# A nanobody against ribosomal protein uL10, one mutation at a time

The nanobody covers a mostly helical surface toward the C-terminal end of large ribosomal subunit protein uL10 from Limosilactobacillus reuteri. A leucine-rich helix forms the hydrophobic part, a methionine-proline loop links it to an acidic helix, and a polar patch lies alongside. Every structure and effect described here comes from a computed prediction, and none is measured.

Target sequence: MSEAAIAKKAEIVKQTTDMLNAAQSAIVVDYRGLTVAEVTDLRKQLRDAGIQMSVIKNKILDRAVEGTDYEDLRSTFVGPTAVAFSDEDPIAPAKILKKFADDHDALEIKGGFIEKSVKTLDEINEYANMPGREELLSMLASALQDPMRKIARAVKAIADKEDEAA

Starting nanobody: QVQLVETGGGLVQPGGSLRLSCTASGFTDGILSDNWVRQAPGKGLEWLSRISGDGNYAKYADSVKGRFTISRDNAKNTLYLQMNSLQPDDTAVYFCARGSRIPGRRGSTGYSWGQGTQVTVSS

The predicted pose of the binder on its target:
């Protein structure tokens, strides 16, 4: 390996560490078995949400997480590896990738961090299923306009008081 | 079922401060995200802030960044919003909302929210 090749790898490691530290979340996937058309579609969905997905060599990732809060991700850096980075919406990468993986058996979510904290696969699935900010606002707006839901909450609160008093 | 109750609203003069509390009762496991949202008179809902499930990461809307601080005391099951430098356009009903795991349904998540608390900023 030439000195130029060593210096280039070091620069890529630094760039990868910078991406990890800037990201609000990052999801690690195995994309082996997806067709070119499927990968293109996935990248478009991610790009439309402001998410960059990069294929990164496992040796680069292993060095890039050294000294960061994300060292626990090292066990996921096996086989073909891509990382979806989000600087803005911490939930969107998990949500998009989980939905895509549900439709395409070849895509496997291996791990990641959300809101700068390494998560288990079960936690990533929980975040992926959670309604986003716009959905939260829509659900709350609907609840505020729905008189039957307002009545049901009021009836429940009264019933809870009567149960305690009795 | 988680039940959320906001308190701490009221009337305050411009430039003043209030701390809102959101106390959770019932099932409080599986917290993924806690949020503050407000609705000013005649306006739509505005998201203000979110704190992560572990309490270590918070994000703010530009309209309140630097003036409002979200925090959570897990021992008391209470979410807070410290509001400083309040102005008349901060007048609104403030709601807390919790994103959490739904008990008994593997992988399912959803939101619960409180009834809201009124904050009025006026001379």
């Amino acid at each position: 390996m030439s000195e130029a090749a060593i210096a280039k790898k070091a620069e890529i490691v630094k760039q990868t560490t910078d991406m990890l530290n800037a990201a609000q979340s990052a999801i690690v996937v195995d994309y082996r078995g997806l067709t070119v058309a499927e990968v293109t579609d996935l990248r478009k969905q991610l790009r439309d949400a402001g998410i960059q997905m990069s294929v990164i060599k496992n040796k680069i990732l292993d060095r890039a997480v050294e000294g960061t809060d994300y060292e626990d991700l090292r066990s996921t850096f096996v086989g073909p590896t891509a990382v979806a980075f989000s600087d803005e919406d911490p939930i969107a990468p998990a949500k998009i990738l989980k939905k895509f993986a549900d439709d395409h058996d070849a895509l496997e979510i291996k791990g990641g961090f959300i809101e700068k904290s390494v998560k288990t696969l079960d936690e990533i699935n929980e975040y992926a299923n959670m309604p986003g900010r716009e959905e939260l606002l829509s659900m709350l707006a609907s609840a505020l306009q729905d008189p039957m839901r307002k009545i049901a909450r009021a009836v429940k609160a009264i019933a809870d008081k009567e149960d305690e008093a009795a | 079922q988680v039940q959320l109750v906001e308190t701490g609203g009221g009337l305050v003069q411009p430039g003043g401060s209030l701390r809102l509390s959101c106390t959770a009762s019932g099932f409080t496991d599986g917290i993924l995200s806690d949020n503050w949202v407000r609705q000013a008179p005649g306006k739509g809902l505005e998201w203000l802030s979110r704190i992560s499930g572990d309490g270590n990461y918070a994000k703010y809307a530009d309209s309140v960044k630097g003036r409002f601080t979200i925090s959570r005391d897990n021992a008391k099951n209470t979410l807070y919003l410290q509001m400083n430098s309040l102005q008349p356009d901060d007048t609104a009903v403030y709601f807390c909302a919790r994103g959490s795991r739904i008990p008994g349904r593997r992988g399912s998540t959803g939101y619960s929210w409180g009834q809201g608390t009124q904050v009025t900023v006026s001379s």

Numbering is sequential along each chain, with no antibody scheme. In the starting model, the binder's framework residues Val37, Leu45, Trp47, Phe95 and Trp113 cover the target helix from Arg133 to Leu144. CDR1 and CDR3 gather around target Glu126, Met130 and Leu136, while CDR2 reaches the polar patch at Gln24 and Glu115. This design is the running best as the steps begin.

## 1. L32I

L32I, in CDR1, is expected to reduce affinity and is dropped. The leucine rests against target Glu126, Tyr127 and Met130, with a backbone hydrogen bond to Tyr127. Isoleucine still touches Tyr127 and Met130 but loses that bond and the Glu126 contact. The two residues are the same size, so branching next to the backbone probably fits less well here.

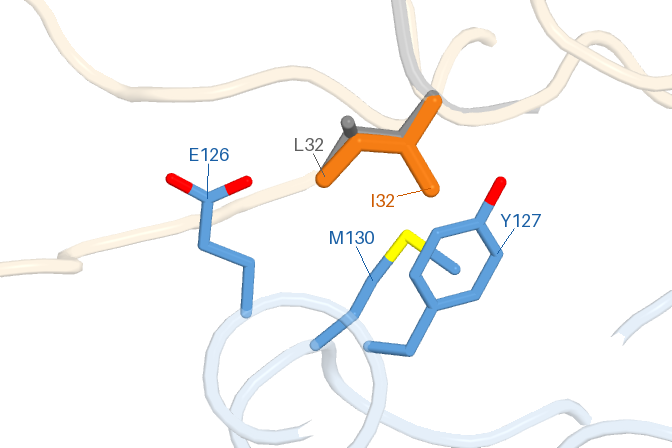
L32I beside target Glu126, Tyr127 and Met130, with the old binder laid onto the new pose, the old side chain gray, the new one orange and target residues blue. In every panel, a dashed line is a polar contact in that particular model; only those that persist from model to model count as bonds in the text.

## 2. Y57E

With Y57E, in CDR2, the design ranks far lower, and the tyrosine stays. Tyr57 hydrogen-bonds to target Gln24 and lies against Glu115 and Lys116. The mutant cannot be placed reliably on the target, so its contacts are unknown. Plausibly, the cost comes from removing a broad ring while bringing a negative charge toward Glu115.

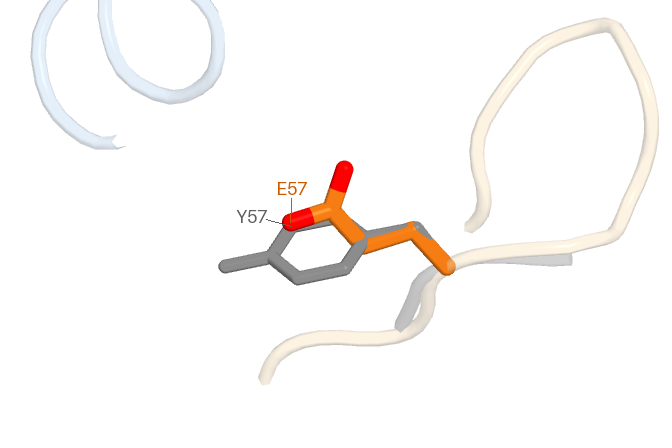
Y57E, with the old binder laid onto the new pose and no target residue near enough to draw.

## 3. A97V

Predicted affinity is far lower with A97V, at the base of CDR3, so the starting design remains the running best. The alanine's methyl group meets target Leu136, whereas the valine complex is too uncertain to interpret. A larger hydrophobic group might seem suited to a leucine neighbour, but there may be no room for the branch.

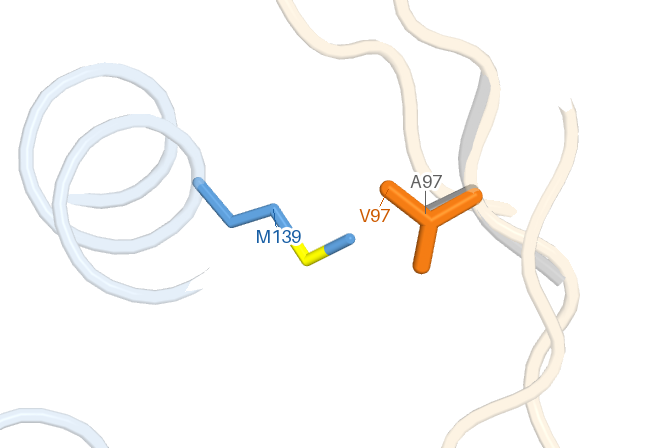
A97V near target Met139, with the old binder superposed on the new pose.

## 4. T109V

T109V, in CDR3, is expected to enhance affinity slightly and gives a new running best. Threonine touches target Glu126 and Met130 and hydrogen-bonds to the backbone of Asn129 and Met130. Valine has nearly the same shape and, without those bonds, sits against all three residues. The hydroxyl appears dispensable, perhaps because its bonds only just repay the cost of taking it out of water.

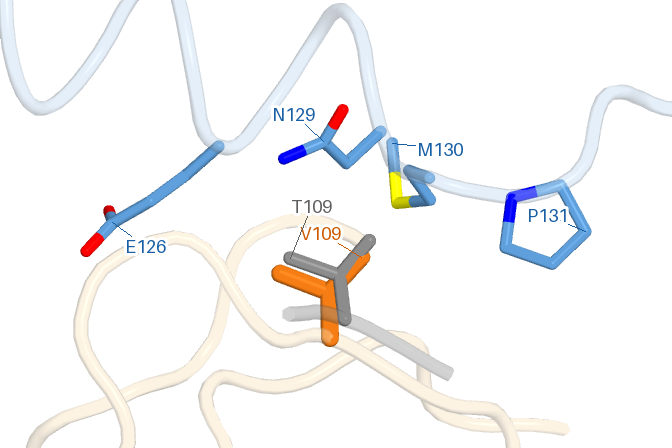
T109V with target Glu126, Asn129, Met130 and Pro131.

## 5. Y111L

The CDR3 mutation Y111L leaves predicted affinity about the same and is not kept. Tyrosine spans target Met130, Pro131 and Leu136 and hydrogen-bonds to the Pro131 backbone. Leucine gives up the bond and Met130, stays against Pro131 and Leu136, and reaches Met139. On this nonpolar stretch, one set of contacts seems to substitute for the other.

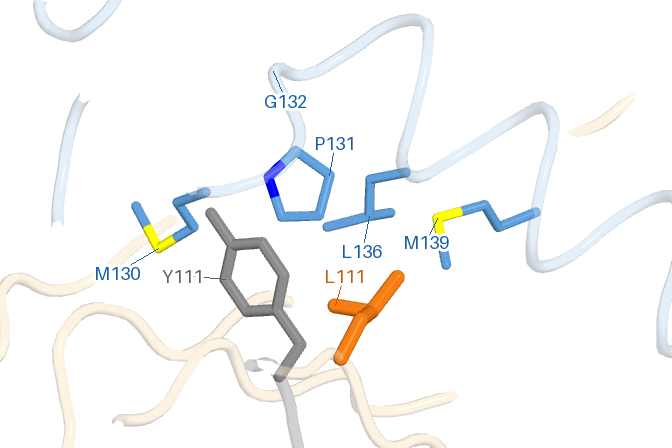
Y111L among target Met130, Pro131, Gly132, Leu136 and Met139.

## 6. R101Y

R101Y, also in CDR3, ranks about level with the running best, which keeps its arginine. The salt bridge from Arg101 to target Glu126 disappears, although the tyrosine still leans on that glutamate. Elsewhere, binder Lys59 gains a hydrogen bond to the backbone of target Glu88, and binder Leu32 loses its bond to Tyr127. The gains and losses may roughly cancel.

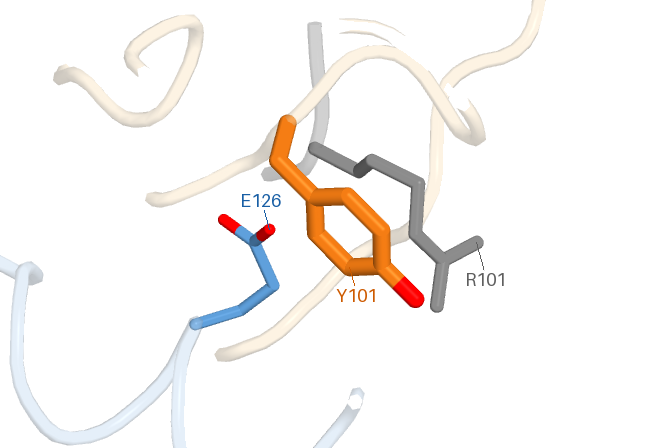
R101Y next to target Glu126.

## 7. V109E

The modelled interaction is about as strong with V109E, and Val109 is carried on. Valine contacts target Glu126, Asn129 and Met130, whereas glutamate only grazes Pro131 and Met139. Over in CDR2, binder Asp54 gains a hydrogen bond to target Ser117 and a salt bridge to Lys119. These may compensate, so the tie does not show that an acid suits this spot.

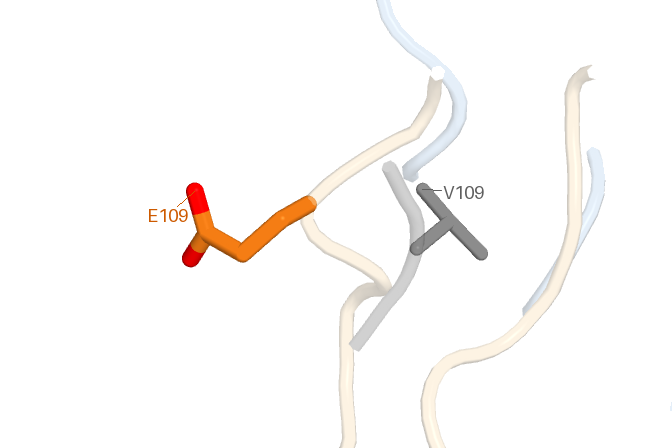
V109E, with the old binder overlaid on the new pose and no target residue close enough to show.

## 8. G99A

With G99A, in CDR3, the nanobody is predicted to bind slightly better, and Ala99 joins Val109 in the running best. Glycine hardly reaches target Met130, but the added methyl group makes a definite contact. Binder Tyr111 meanwhile trades Met130 for Met139. Alanine may fill a small gap beside the methionine, or help by making the loop less flexible.

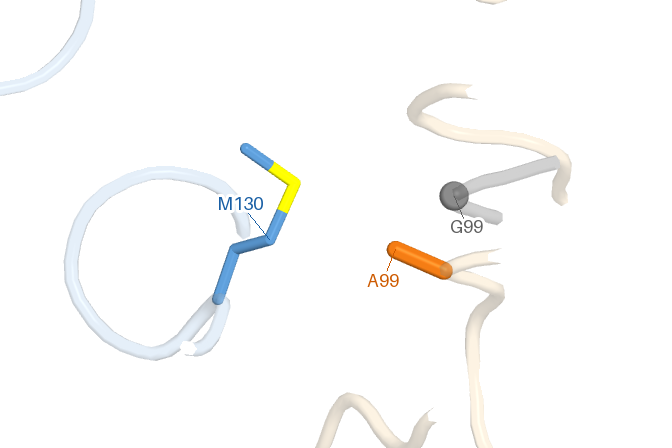
G99A beside target Met130.

## 9. R106L

R106L makes no real difference to predicted affinity and is left behind. Neither arginine nor leucine holds a consistent contact with the target from this CDR3 position. That probably explains why swapping a charged side chain for a hydrophobic one matters so little in this design.

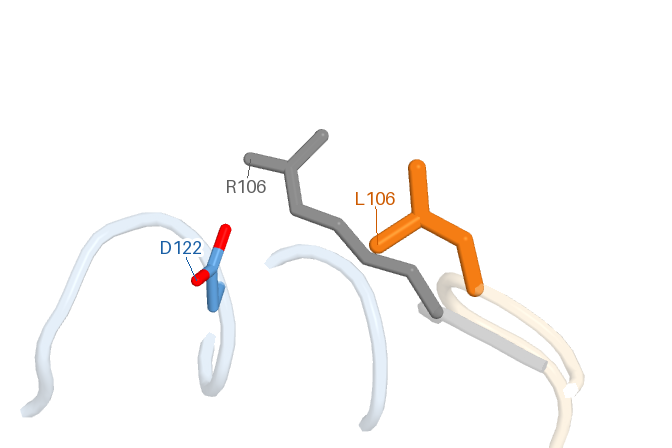
R106L with target Asp122.

## 10. R101Y with Ala99 present

R101Y, now made in the design carrying Ala99, ranks lower and is dropped. As before, tyrosine touches target Glu126 but cannot form the salt bridge. This time binder Tyr57 also loses its hydrogen bond to target Gln24, and binder Ala97 comes away from Leu136. Set beside step 6, this suggests that the cost of losing the arginine depends on how the rest of the interface settles.

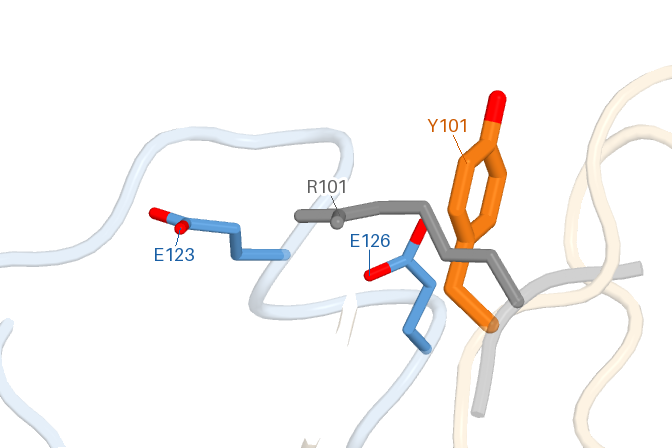
R101Y with target Glu123 and Glu126.

## 11. A99L

A99L is predicted to bind about as well as the running best, so alanine stays. Leucine keeps the contact with target Met130 and extends to Pro131, but binder Leu32 loses its hold on Glu126 and Met130. The larger side chain seems to win surface at a neighbour's expense.

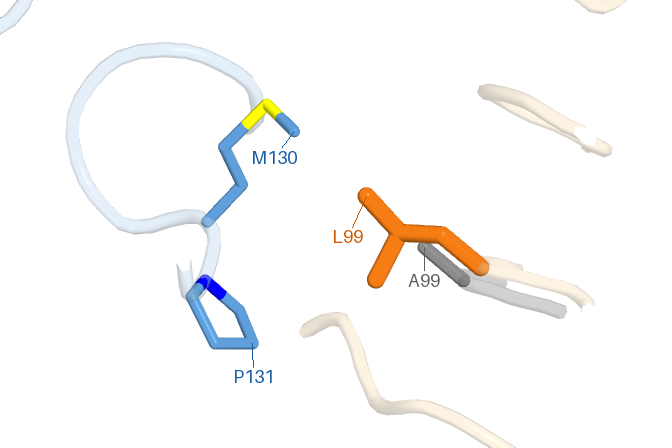
A99L against target Met130 and Pro131.

## 12. R50M

Predicted affinity is essentially unchanged by R50M, in CDR2, and the mutation is not adopted. Arginine forms a salt bridge with target Glu115, while methionine merely brushes Ile91. Binder Tyr57 also parts from Gln24 and Glu115. New hydrogen bonds, from binder Ser52 to target Glu115 and from binder Gln3 to target Lys156, may make up the difference.

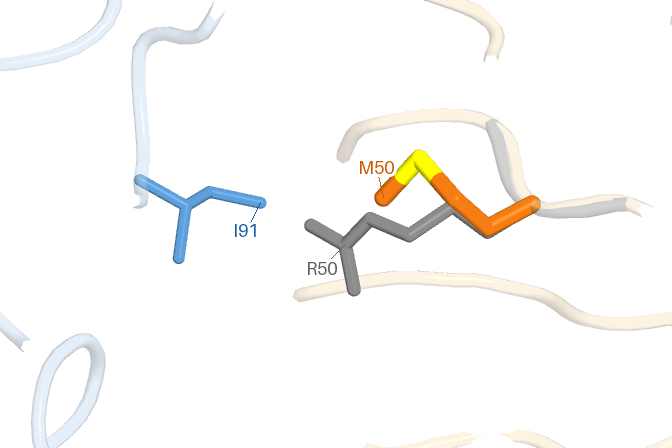
R50M near target Ile91, with the old binder laid onto the new pose.

## 13. Y57R

The modelled interaction gets weaker with Y57R, and Tyr57 is retained. In the running best, the tyrosine hydrogen-bonds to target Gln24 and lies against Gln24, Pro90 and Glu115. Arginine runs along Glu115 and Lys116 and bonds to the Glu115 backbone, leaving Gln24 and Pro90. Since replacements of either charge rank lower, the site probably prefers a neutral ring with a hydroxyl.

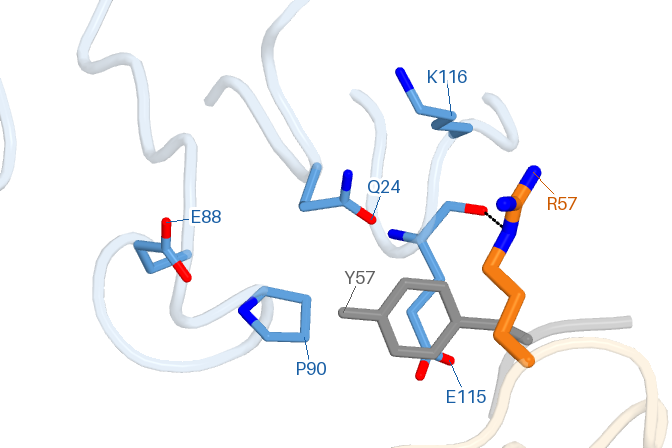
Y57R among target Gln24, Glu88, Pro90, Glu115 and Lys116.

## 14. S33Y

S33Y, in CDR1, is expected to reduce affinity sharply and is discarded. Serine only skims target Met130, and tyrosine presses against both Met130 and Ile91. However, the binder loses the Arg50 salt bridge to Glu115, the Ala97 contact with Leu136 and the Ala99 contact with Met130. The ring likely acts as a wedge, holding its neighbours off the target.

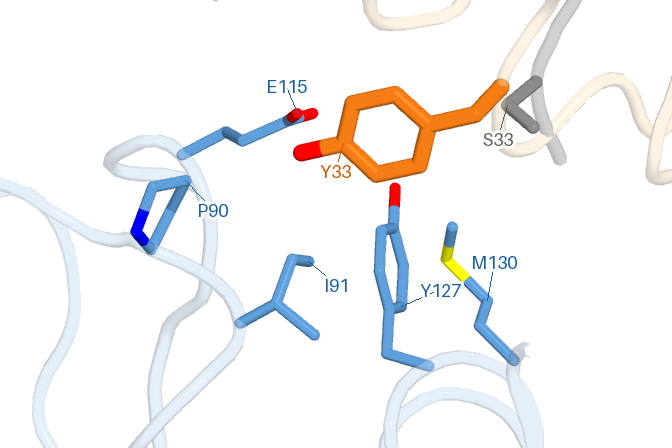
S33Y with target Pro90, Ile91, Glu115, Tyr127 and Met130.

## 15. Y111F

Y111F ranks about the same as the running best, which stays as it is. Phenylalanine keeps target Leu136 and Met139 but loses both the contact with Pro131 and the hydrogen bond to its backbone. Together with the leucine in step 5, this suggests that hydrophobic bulk is sufficient here and the hydroxyl optional.

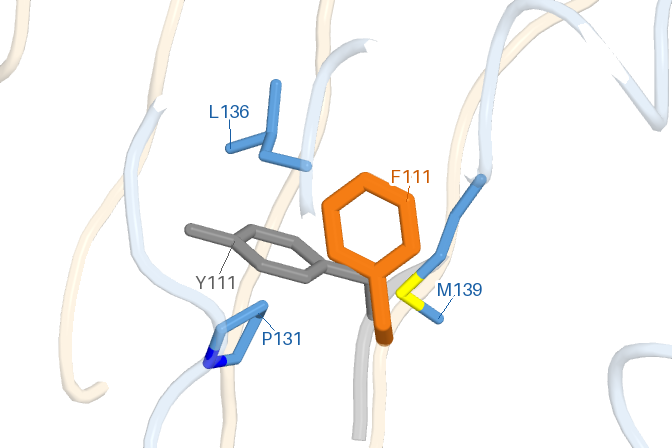
Y111F with target Pro131, Leu136 and Met139, the old binder superposed on the new pose.

## 16. S33G

Predicted affinity is higher with S33G, which becomes the running best. The serine's faint touch on target Met130 goes, and glycine has no lasting contact of its own. Binder Arg50, however, now lies against Met130 while keeping its salt bridge to Glu115. Removing the side chain may let neighbours close in or free the backbone, and the need for room would fit the large penalty for tyrosine.

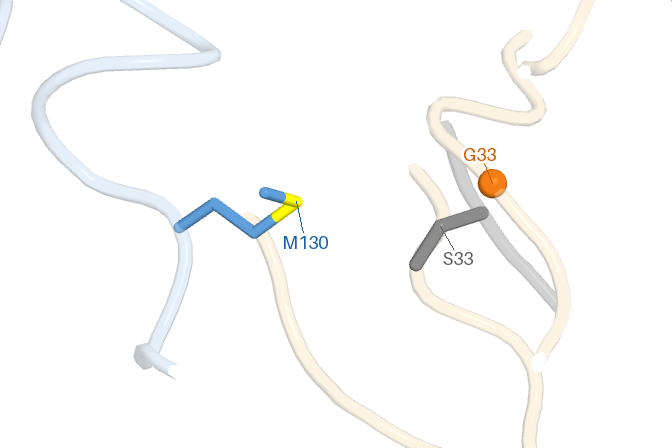
S33G beside target Met130.

## The final design

The best design overall carries S33G, G99A and T109V. It ranks far higher than the start, and its interface is predicted with confidence.

Final nanobody: QVQLVETGGGLVQPGGSLRLSCTASGFTDGILGDNWVRQAPGKGLEWLSRISGDGNYAKYADSVKGRFTISRDNAKNTLYLQMNSLQPDDTAVYFCARASRIPGRRGSVGYSWGQGTQVTVSS

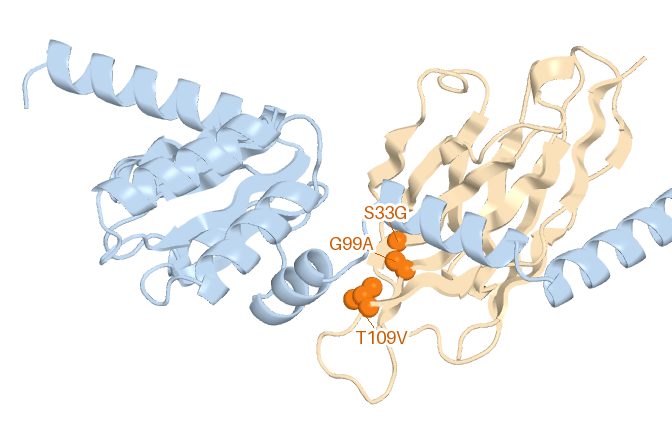
The final complex, with the target pale blue, the binder pale orange and side chains that differ from the start as orange spheres.

## What this target wants from a binder

The predictions favor a hydrophobic face over target Leu136, Leu137, Leu140 and Leu144. Binder Val37, Leu45, Trp47, Phe95 and Trp113 supply most of it, though no step tests them. At its edge, binder position 97 does far better as alanine than as valine, while 111 accepts tyrosine, phenylalanine or leucine.

Around target Met130, the models favor a close fit, with binder leucine at 32, glycine at 33, alanine at 99 and valine at 109. The last two preferences are mild, since Leu99 and Glu109 each rank about level. On the polar side, they favor binder Tyr57 against target Gln24 and Glu115. Binder Arg101 and Arg50 pair with target Glu126 and Glu115 respectively, although replacing Arg101 costs something in only one background and methionine can stand in for Arg50.

The changes to avoid in the binder, by these predictions, are bulk at 33, branching near the backbone at 32 or 97, and a charged residue in place of the ring at 57.